The target was the Lin1299 protein.

Target sequence: MTSKQKEFIDQLLLEKEWELTNDLQSYNDGEVTQEVAANIIEYLISCDDTANAAAIRVEMMNRMTDRQKNFITELLSEKIWKTTSEIEIFLSSNNTEVDKYTASVIIEYLLSCKNKYNLAI

Starting binder sequence: MTERDFMREYQELQARLDEAERELQERLARLSPEEARELRDRYYRAFWRAEMSSYFRFQRFERAARAQ

Modelled complex:
């Protein structure tokens, strides 16, 4: 089971009206194979939504992804940049408090910045 | 398009980006540091644009649904 599969299953378990299957029992008992995790995902997608599902989805769709976080982190290490309010939020918070729009503002700014290594020579 | 459709589309996008990211890592291993940085920036800009396009479509859908 990949970390992405685990993350998605945990999200679906919050959003869906599901019944305990043998695969879900195995998931609860420990780590499962990638094939079993994929079967769990397909089952959970087929289930009806709970009352809170839309709010949970909006939260997940708005949140900065790990890819965005990693890219910003790399750019911050490589660029000459000035602190902005968006960068301050990024540096002071976790993934759950930075949304995709804020991440996009940071990325656009950092891509416009000069590289440290081009100037440090 | 429904919220369920957006979630399915989102997960399909993430799977494709994961595959592209693995491809990128293989290519980076063969490049000089400057070439690797340029290729990484191209890939991550494309990833970010795809994720933002999905996000803006979802936001437009949510706004239209609330206006009804």
């Amino acid at each position: 089971m990949t970390s992405k599969q685990k993350e998605f299953i945990d999200q679906l378990l919050l959003e869906k009206e599901w019944e305990l299957t043998n695969d879900l029992q195995s998931y609860n008992d420990g780590e499962v194979t990638q094939e079993v995790a994929a079967n769990i995902i397909e089952y959970l997608i087929s289930c009806d939504d709970t009352a809170n599902a839309a709010a949970i989805r909006v939260e997940m769709m708005n949140r900065m992804t790990d890819r965005q976080k990693n890219f910003i982190t790399e750019l911050l290490s490589e660029k000459i940049w000035k602190t902005t309010s968006e960068i301050e939020i990024f540096l002071s918070s976790n993934n759950t408090e930075v949304d995709k729009y804020t991440a996009s503002v940071i990325i656009e700014y950092l891509l416009s910045c000069k590289n440290k290594y081009n100037l440090a020579i | 398009m429904t919220e369920r459709d957006f979630m399915r589309e989102y997960q399909e996008l993430q799977a494709r980006l994961d595959e592209a990211e693995r491809e990128l890592q293989e290519r980076l291993a063969r490049l000089s540091p400057e070439e690797a940085r340029e290729l990484r920036d191209r890939y991550y800009r494309a990833f970010w644009r795809a994720e933002m396009s999905s996000y803006f479509r979802f936001q437009r859908f949510e706004r239209a649904a609330r206006a009804q």

All structures and binding outcomes are predictions from modeled interfaces, not measurements.

## Variant 1

For predicted binding to the target, Glu21Arg+Arg40Trp+Glu51Lys was harmful. Neither this variant nor the starting design could be placed reliably on the target, so contacts could not explain the loss.

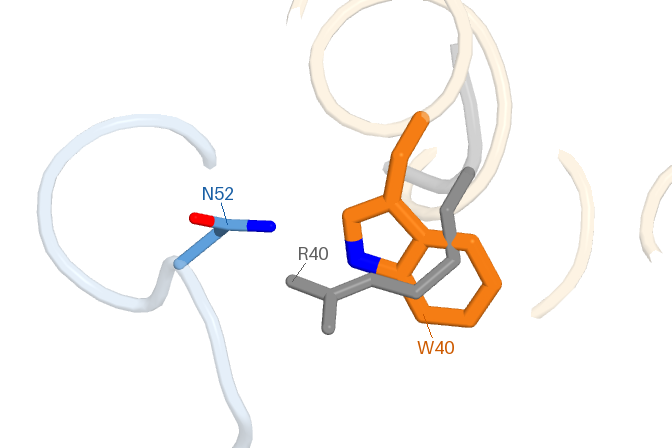
Arg40Trp near target Asn52, with the old binder laid onto the new pose (old side chain gray, new orange, target residues blue). Throughout, dashed lines are the polar contacts of just the one model drawn; a bond that most other predictions lack is treated as absent in the text.

## Variant 2

Leu17Asp in the starting binder was expected to lower affinity. It put a charge in place of a hydrophobic side chain in helix 1, but the binding mode remained unresolved.

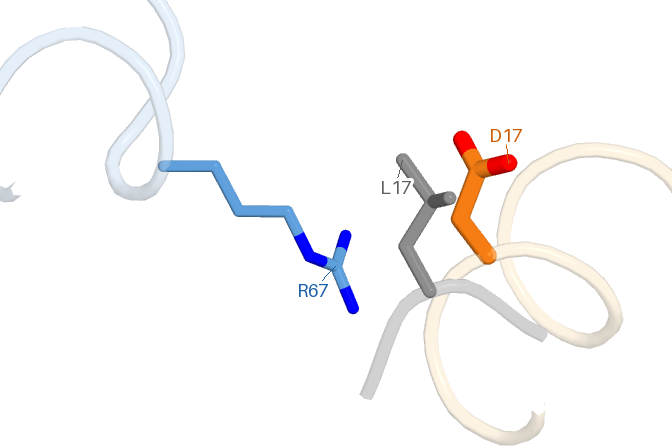
Leu17Asp beside target Arg67.

## Variant 3

The Glu51Arg variant showed reduced predicted binding relative to the starting design. With no dependable model of either complex, this charge reversal in helix 2 could not be tied to a contact.

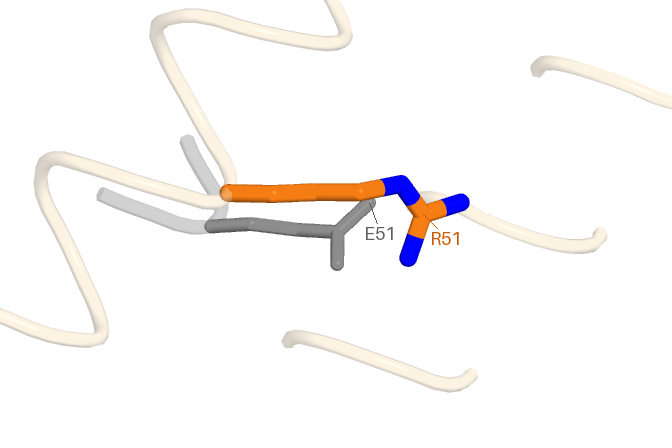
Glu51Arg, with the old binder laid onto the new pose and no target residue close enough to draw.

## Variant 4

For modeled binding, Arg4Gln+Arg40Tyr+Arg45Pro was detrimental. Proline may have disturbed helix 2, but the complex remained uncertain and the substitutions were not separated.

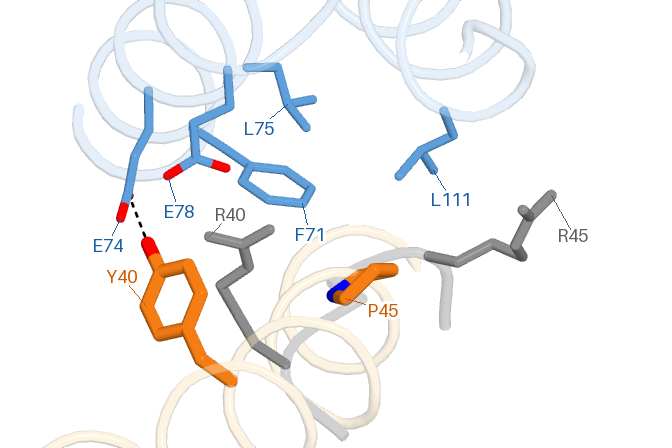
Arg40Tyr+Arg45Pro with target Phe71, Glu74, Leu75, Glu78 and Leu111.

## Variant 5

Gln59Arg in helix 2 was expected to leave affinity about the same. The added charge did not settle the binder's placement, and the starting design remained the best design so far.

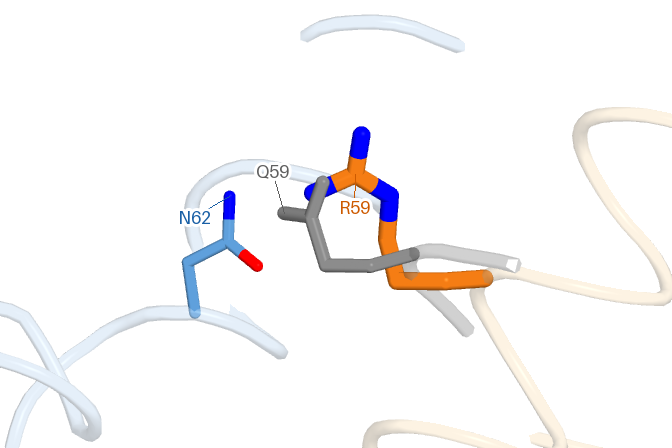
Gln59Arg beside target Asn62.

## Variant 6

The Glu3Asp+Arg40Leu+Glu51Gly variant showed weaker computed binding. Glycine tends to destabilize helices, but there were no trustworthy contacts from which to identify a cause.

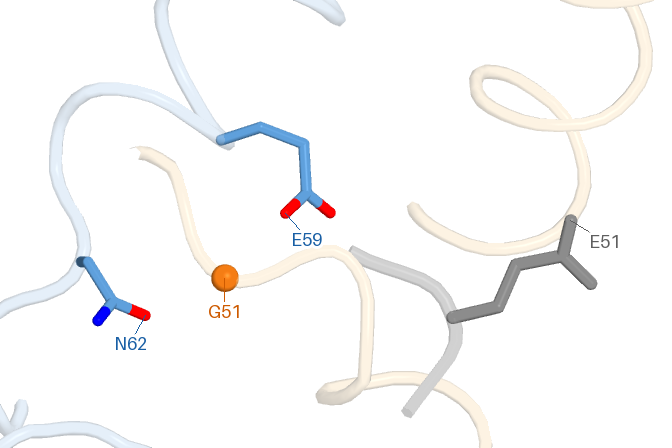
Glu51Gly near target Glu59 and Asn62, with the old binder laid onto the new pose.

## Variant 7

For predicted binding, Gln11Phe was strongly beneficial. The binder now adopted a well-defined pose, with Phe11 in helix 1 lying against target Glu7, Phe8, Gln11 and Met60. The ring probably supplied a hydrophobic anchor, matching the target's phenylalanine and methionine as polar glutamine could not. This variant became the best design so far.

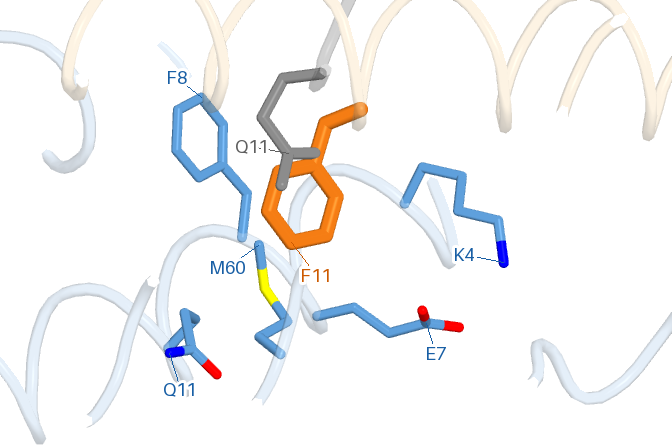
Gln11Phe among target Lys4, Glu7, Phe8, Gln11 and Met60.

## Variant 8

Glu51Leu, added to the Gln11Phe binder, was expected to lower affinity sharply. Binder Glu51 had formed a salt bridge with target Arg67 and had both touched and hydrogen-bonded to target Thr65. Leucine could form neither polar interaction, and the pose became uncertain, suggesting that this version of the binder relied on them. The substitution was not kept.

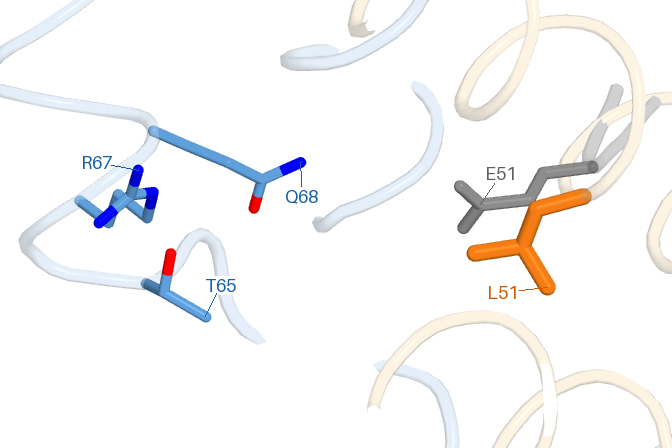
Glu51Leu with target Thr65, Arg67 and Gln68.

## Variant 9

The Gln14Asp variant showed greatly reduced predicted binding. Binder Gln14, in helix 1, had rested against target Lys4 and hydrogen-bonded to target Arg67. Aspartate formed salt bridges with both, but also sat close to the negatively charged target Glu7. Elsewhere, binder Glu3 approached the like charge of target Asp49, and binder Tyr44 lost contact with target Arg67, although binder Tyr55 gained a hydrogen bond to target Asn62. Repulsion may have outweighed the new attractions.

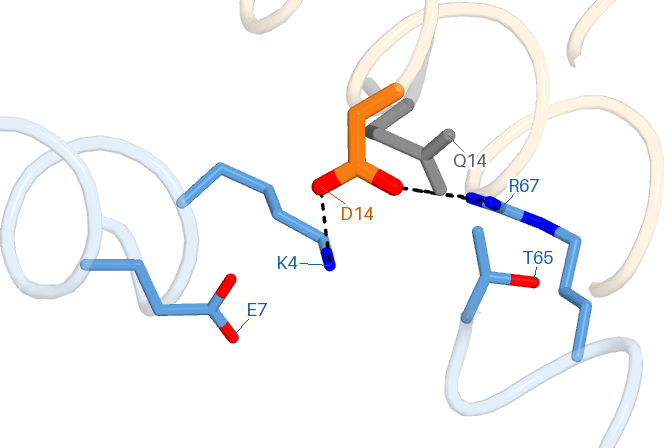
Gln14Asp with target Lys4, Glu7, Thr65 and Arg67.

## Variant 10

For computed binding, Gln14Trp was very harmful. The glutamine's contacts with target Lys4 and Arg67 gave way to a poorly defined complex. A bulky indole probably fitted this charged patch less well than a slender, neutral amide, and binder Gln14 was retained.

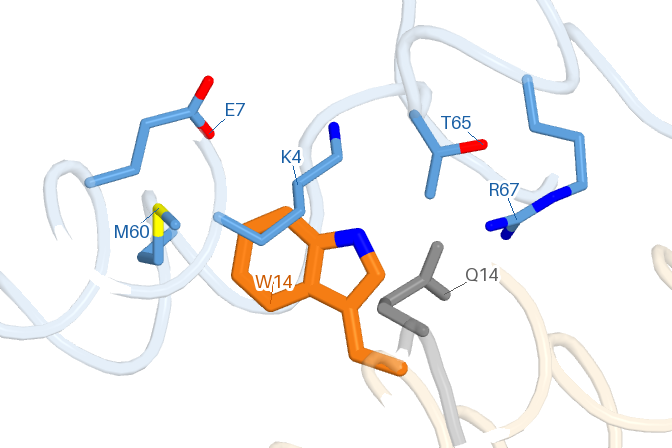
Gln14Trp with target Lys4, Glu7, Met60, Thr65 and Arg67.

## Variant 11

Asp18Lys+Arg40Lys+Glu51Gln in the binder was expected to weaken affinity greatly. All three original residues had formed salt bridges: binder Asp18 with target Lys4 and Arg67, binder Arg40 with target Glu74 and Glu78, and binder Glu51 with target Arg67. The variant could not be placed reliably. A lysine facing two basic residues from position 18 was a plausible cause, though its effect was not isolated.

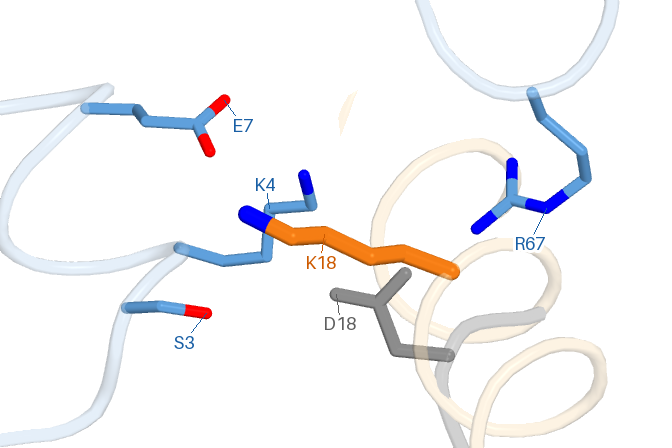
Asp18Lys near target Ser3, Lys4, Glu7 and Arg67, with the variant laid onto the earlier design's pose.

## Variant 12

The Ala15Met variant showed reduced modeled binding. Methionine at this helix 1 position touched target Lys4, as alanine had, and found no new partner. Meanwhile, binder Met7 gained contact with target Met60 but lost target Leu12, Glu15 and Met61. The larger side chain may have shifted how the helix sat. The Gln11Phe variant remained the best design so far.

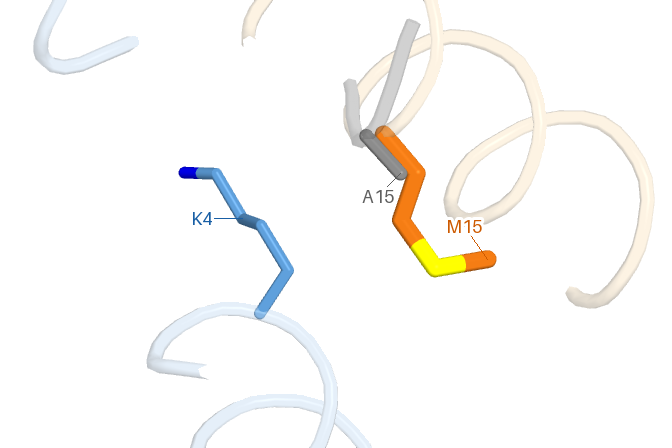
Ala15Met beside target Lys4.

## Variant 13

For predicted binding, Trp48Asn was beneficial. Binder Trp48, in helix 2, had lain across target Ser104, Ile107 and Glu108. Asparagine kept the packing against Ser104 and Ile107 and added hydrogen bonds to target Gln68 and Ser104, suggesting that a small amide suited this partly polar surface.

Along the same helix, binder Arg37 gained a salt bridge to target Glu78, and binder Arg40 and Met52 reached target Phe71 and Tyr101, respectively, perhaps because less bulk let the helix settle. Binder Met7 lost contact with target Met61. Trp48Asn was carried forward with Gln11Phe.

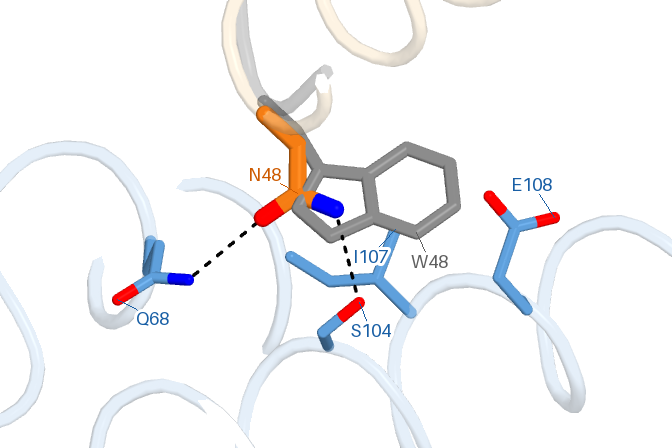
Trp48Asn with target Gln68, Ser104, Ile107 and Glu108.

## Variant 14

Arg4Gln+Glu51Leu+Phe58Tyr in the binder was expected to raise affinity. Binder Leu51 gave up the hydrogen bond to target Thr65 and the salt bridge to target Arg67, and instead nestled against target Thr65, Gln68 and Lys100. Binder Gln4 only grazed the target, whereas arginine had rested on target Ile45. Binder Tyr58 kept the phenylalanine's contact with target Met61 but not Val58. Elsewhere, binder Met7, Arg8 and Tyr10 gained packing against target Met61, Phe8 and Lys100, respectively. Binder Leu17 and Glu21 stopped packing against target Arg67, and binder Arg37 lost its salt bridge.

Glu51Leu alone had been very unfavorable in variant 8, so its effect probably depended on Trp48Asn or the accompanying substitutions. None of the three could be credited individually, and all were carried forward.

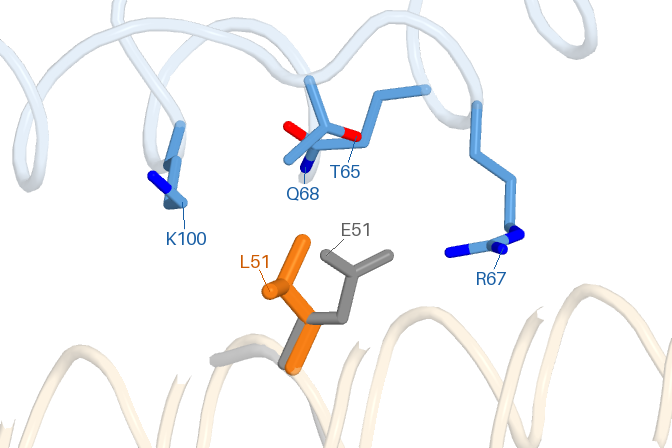
Glu51Leu with target Thr65, Arg67, Gln68 and Lys100.

## Variant 15

The Asp18Trp variant showed far weaker predicted binding. Binder Asp18, in helix 1, had paired with the positive charges of target Lys4 and Arg67. With a large, neutral ring there, no reliable pose emerged. This result, consistent with variant 11, suggested that the site needed a compact acidic partner.

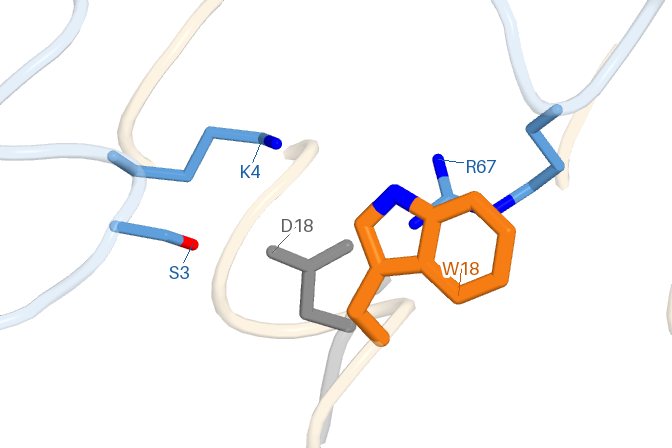
Asp18Trp near target Ser3, Lys4 and Arg67, with the variant laid onto the earlier design's pose.

## Variant 16

For modeled binding, Met7Trp+Phe11Asn+Leu51Gln was severely harmful. Binder Trp7 retained contact with target Arg57, Met60 and Met61 but lost Phe8. Binder Asn11 kept only target Phe8, losing Glu7 and Met60, and binder Gln51 merely brushed target Thr65 and Arg67. Binder Arg8 also lost its packing against target Phe8 and its salt bridge to Glu42, and binder Tyr10 left target Met60. Thinner packing around the hydrophobic patch was a likely cause, and the variant was not kept.

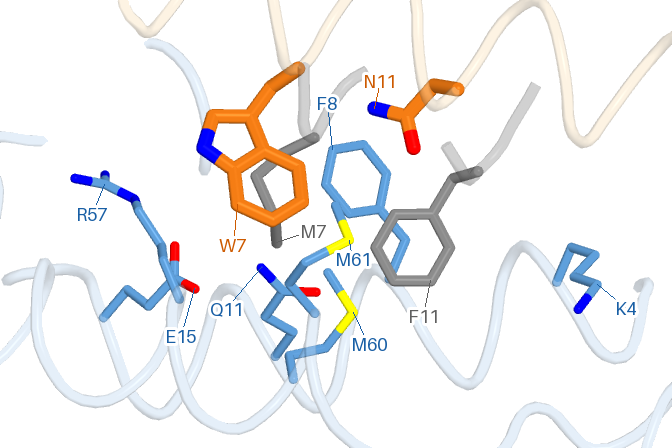
Met7Trp+Phe11Asn with target Lys4, Phe8, Gln11, Glu15, Arg57, Met60 and Met61.

## Variant 17

Phe11Gln in the binder was expected to lower affinity greatly. The reversion removed the ring that had lain against target Glu7, Phe8 and Met60, and the binder's placement again became uncertain. The substitutions accepted since variant 7 apparently could not compensate, and binder Phe11 was retained.

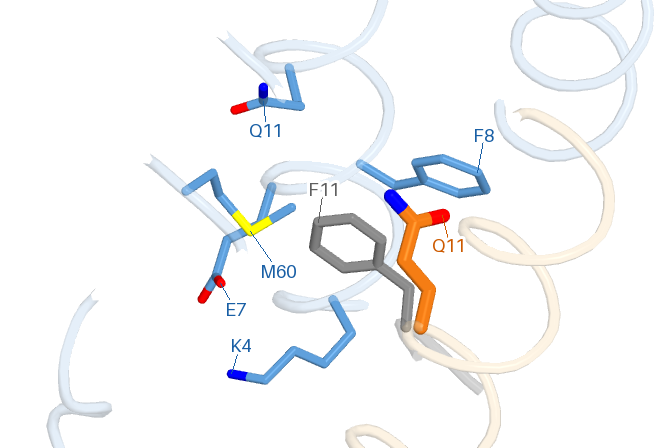
Phe11Gln near target Lys4, Glu7, Phe8, Gln11 and Met60, with the variant laid onto the earlier design's pose.

## Variant 18

The Met7Glu variant showed improved predicted binding. Like methionine, glutamate at this helix 1 position lay against target Phe8, Arg57 and Met60, although it lost Met61. Its carboxylate added a salt bridge to target Arg57, which may have outweighed the nearby like charge of target Glu15. Binder Gln4 also gained a hydrogen bond to target Lys16, and binder Gln4 and Arg8 both reached target Ile45. The substitution was kept.

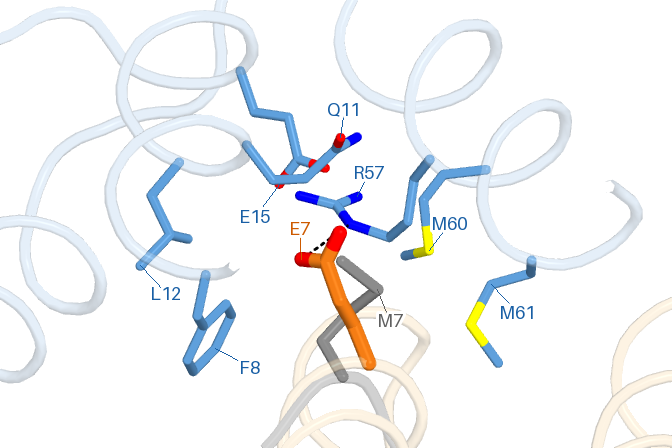
Met7Glu with target Phe8, Gln11, Leu12, Glu15, Arg57, Met60 and Met61.

## Final design and target preferences

The best design overall carried Arg4Gln+Met7Glu+Gln11Phe+Trp48Asn+Glu51Leu+Phe58Tyr and was predicted to bind far better than the starting design.

Final binder sequence: MTEQDFEREYFELQARLDEAERELQERLARLSPEEARELRDRYYRAFNRALMSSYFRYQRFERAARAQ

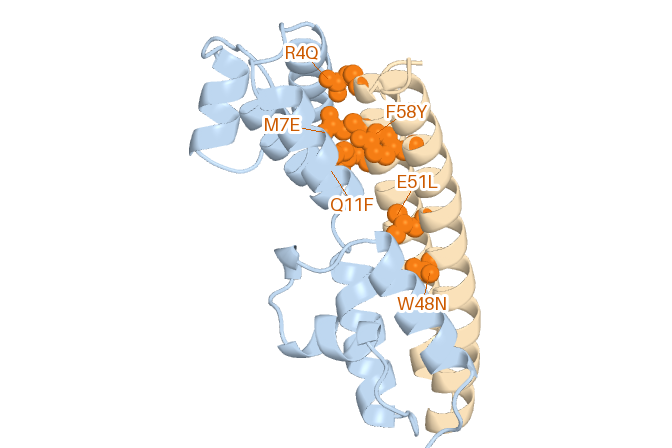
The final complex, with the target pale blue, the binder pale orange and side chains that differ from the start as orange spheres.

The predictions most clearly favored an aromatic anchor, phenylalanine, at binder position 11, against target Phe8 and Met60. On the same helix, they favored glutamate at 7 opposite target Arg57, with neutral glutamine at 14 and aspartate at 18 facing target Lys4 and Arg67. Small alanine was preferred to methionine at 15.

On helix 2, they favored a small hydrogen-bonding residue, asparagine, at 48, beside target Gln68 and Ser104. Binder Arg40 paired with target Glu74 and Glu78, and binder Tyr44, Phe47, Met52 and Tyr55 added packing, although none of these was varied alone. Leucine at 51 was accepted only in combination with other substitutions.

The predictions argued against a polar amide at binder position 11, aspartate or a bulky ring at 14, and loss of the negative charge at 18.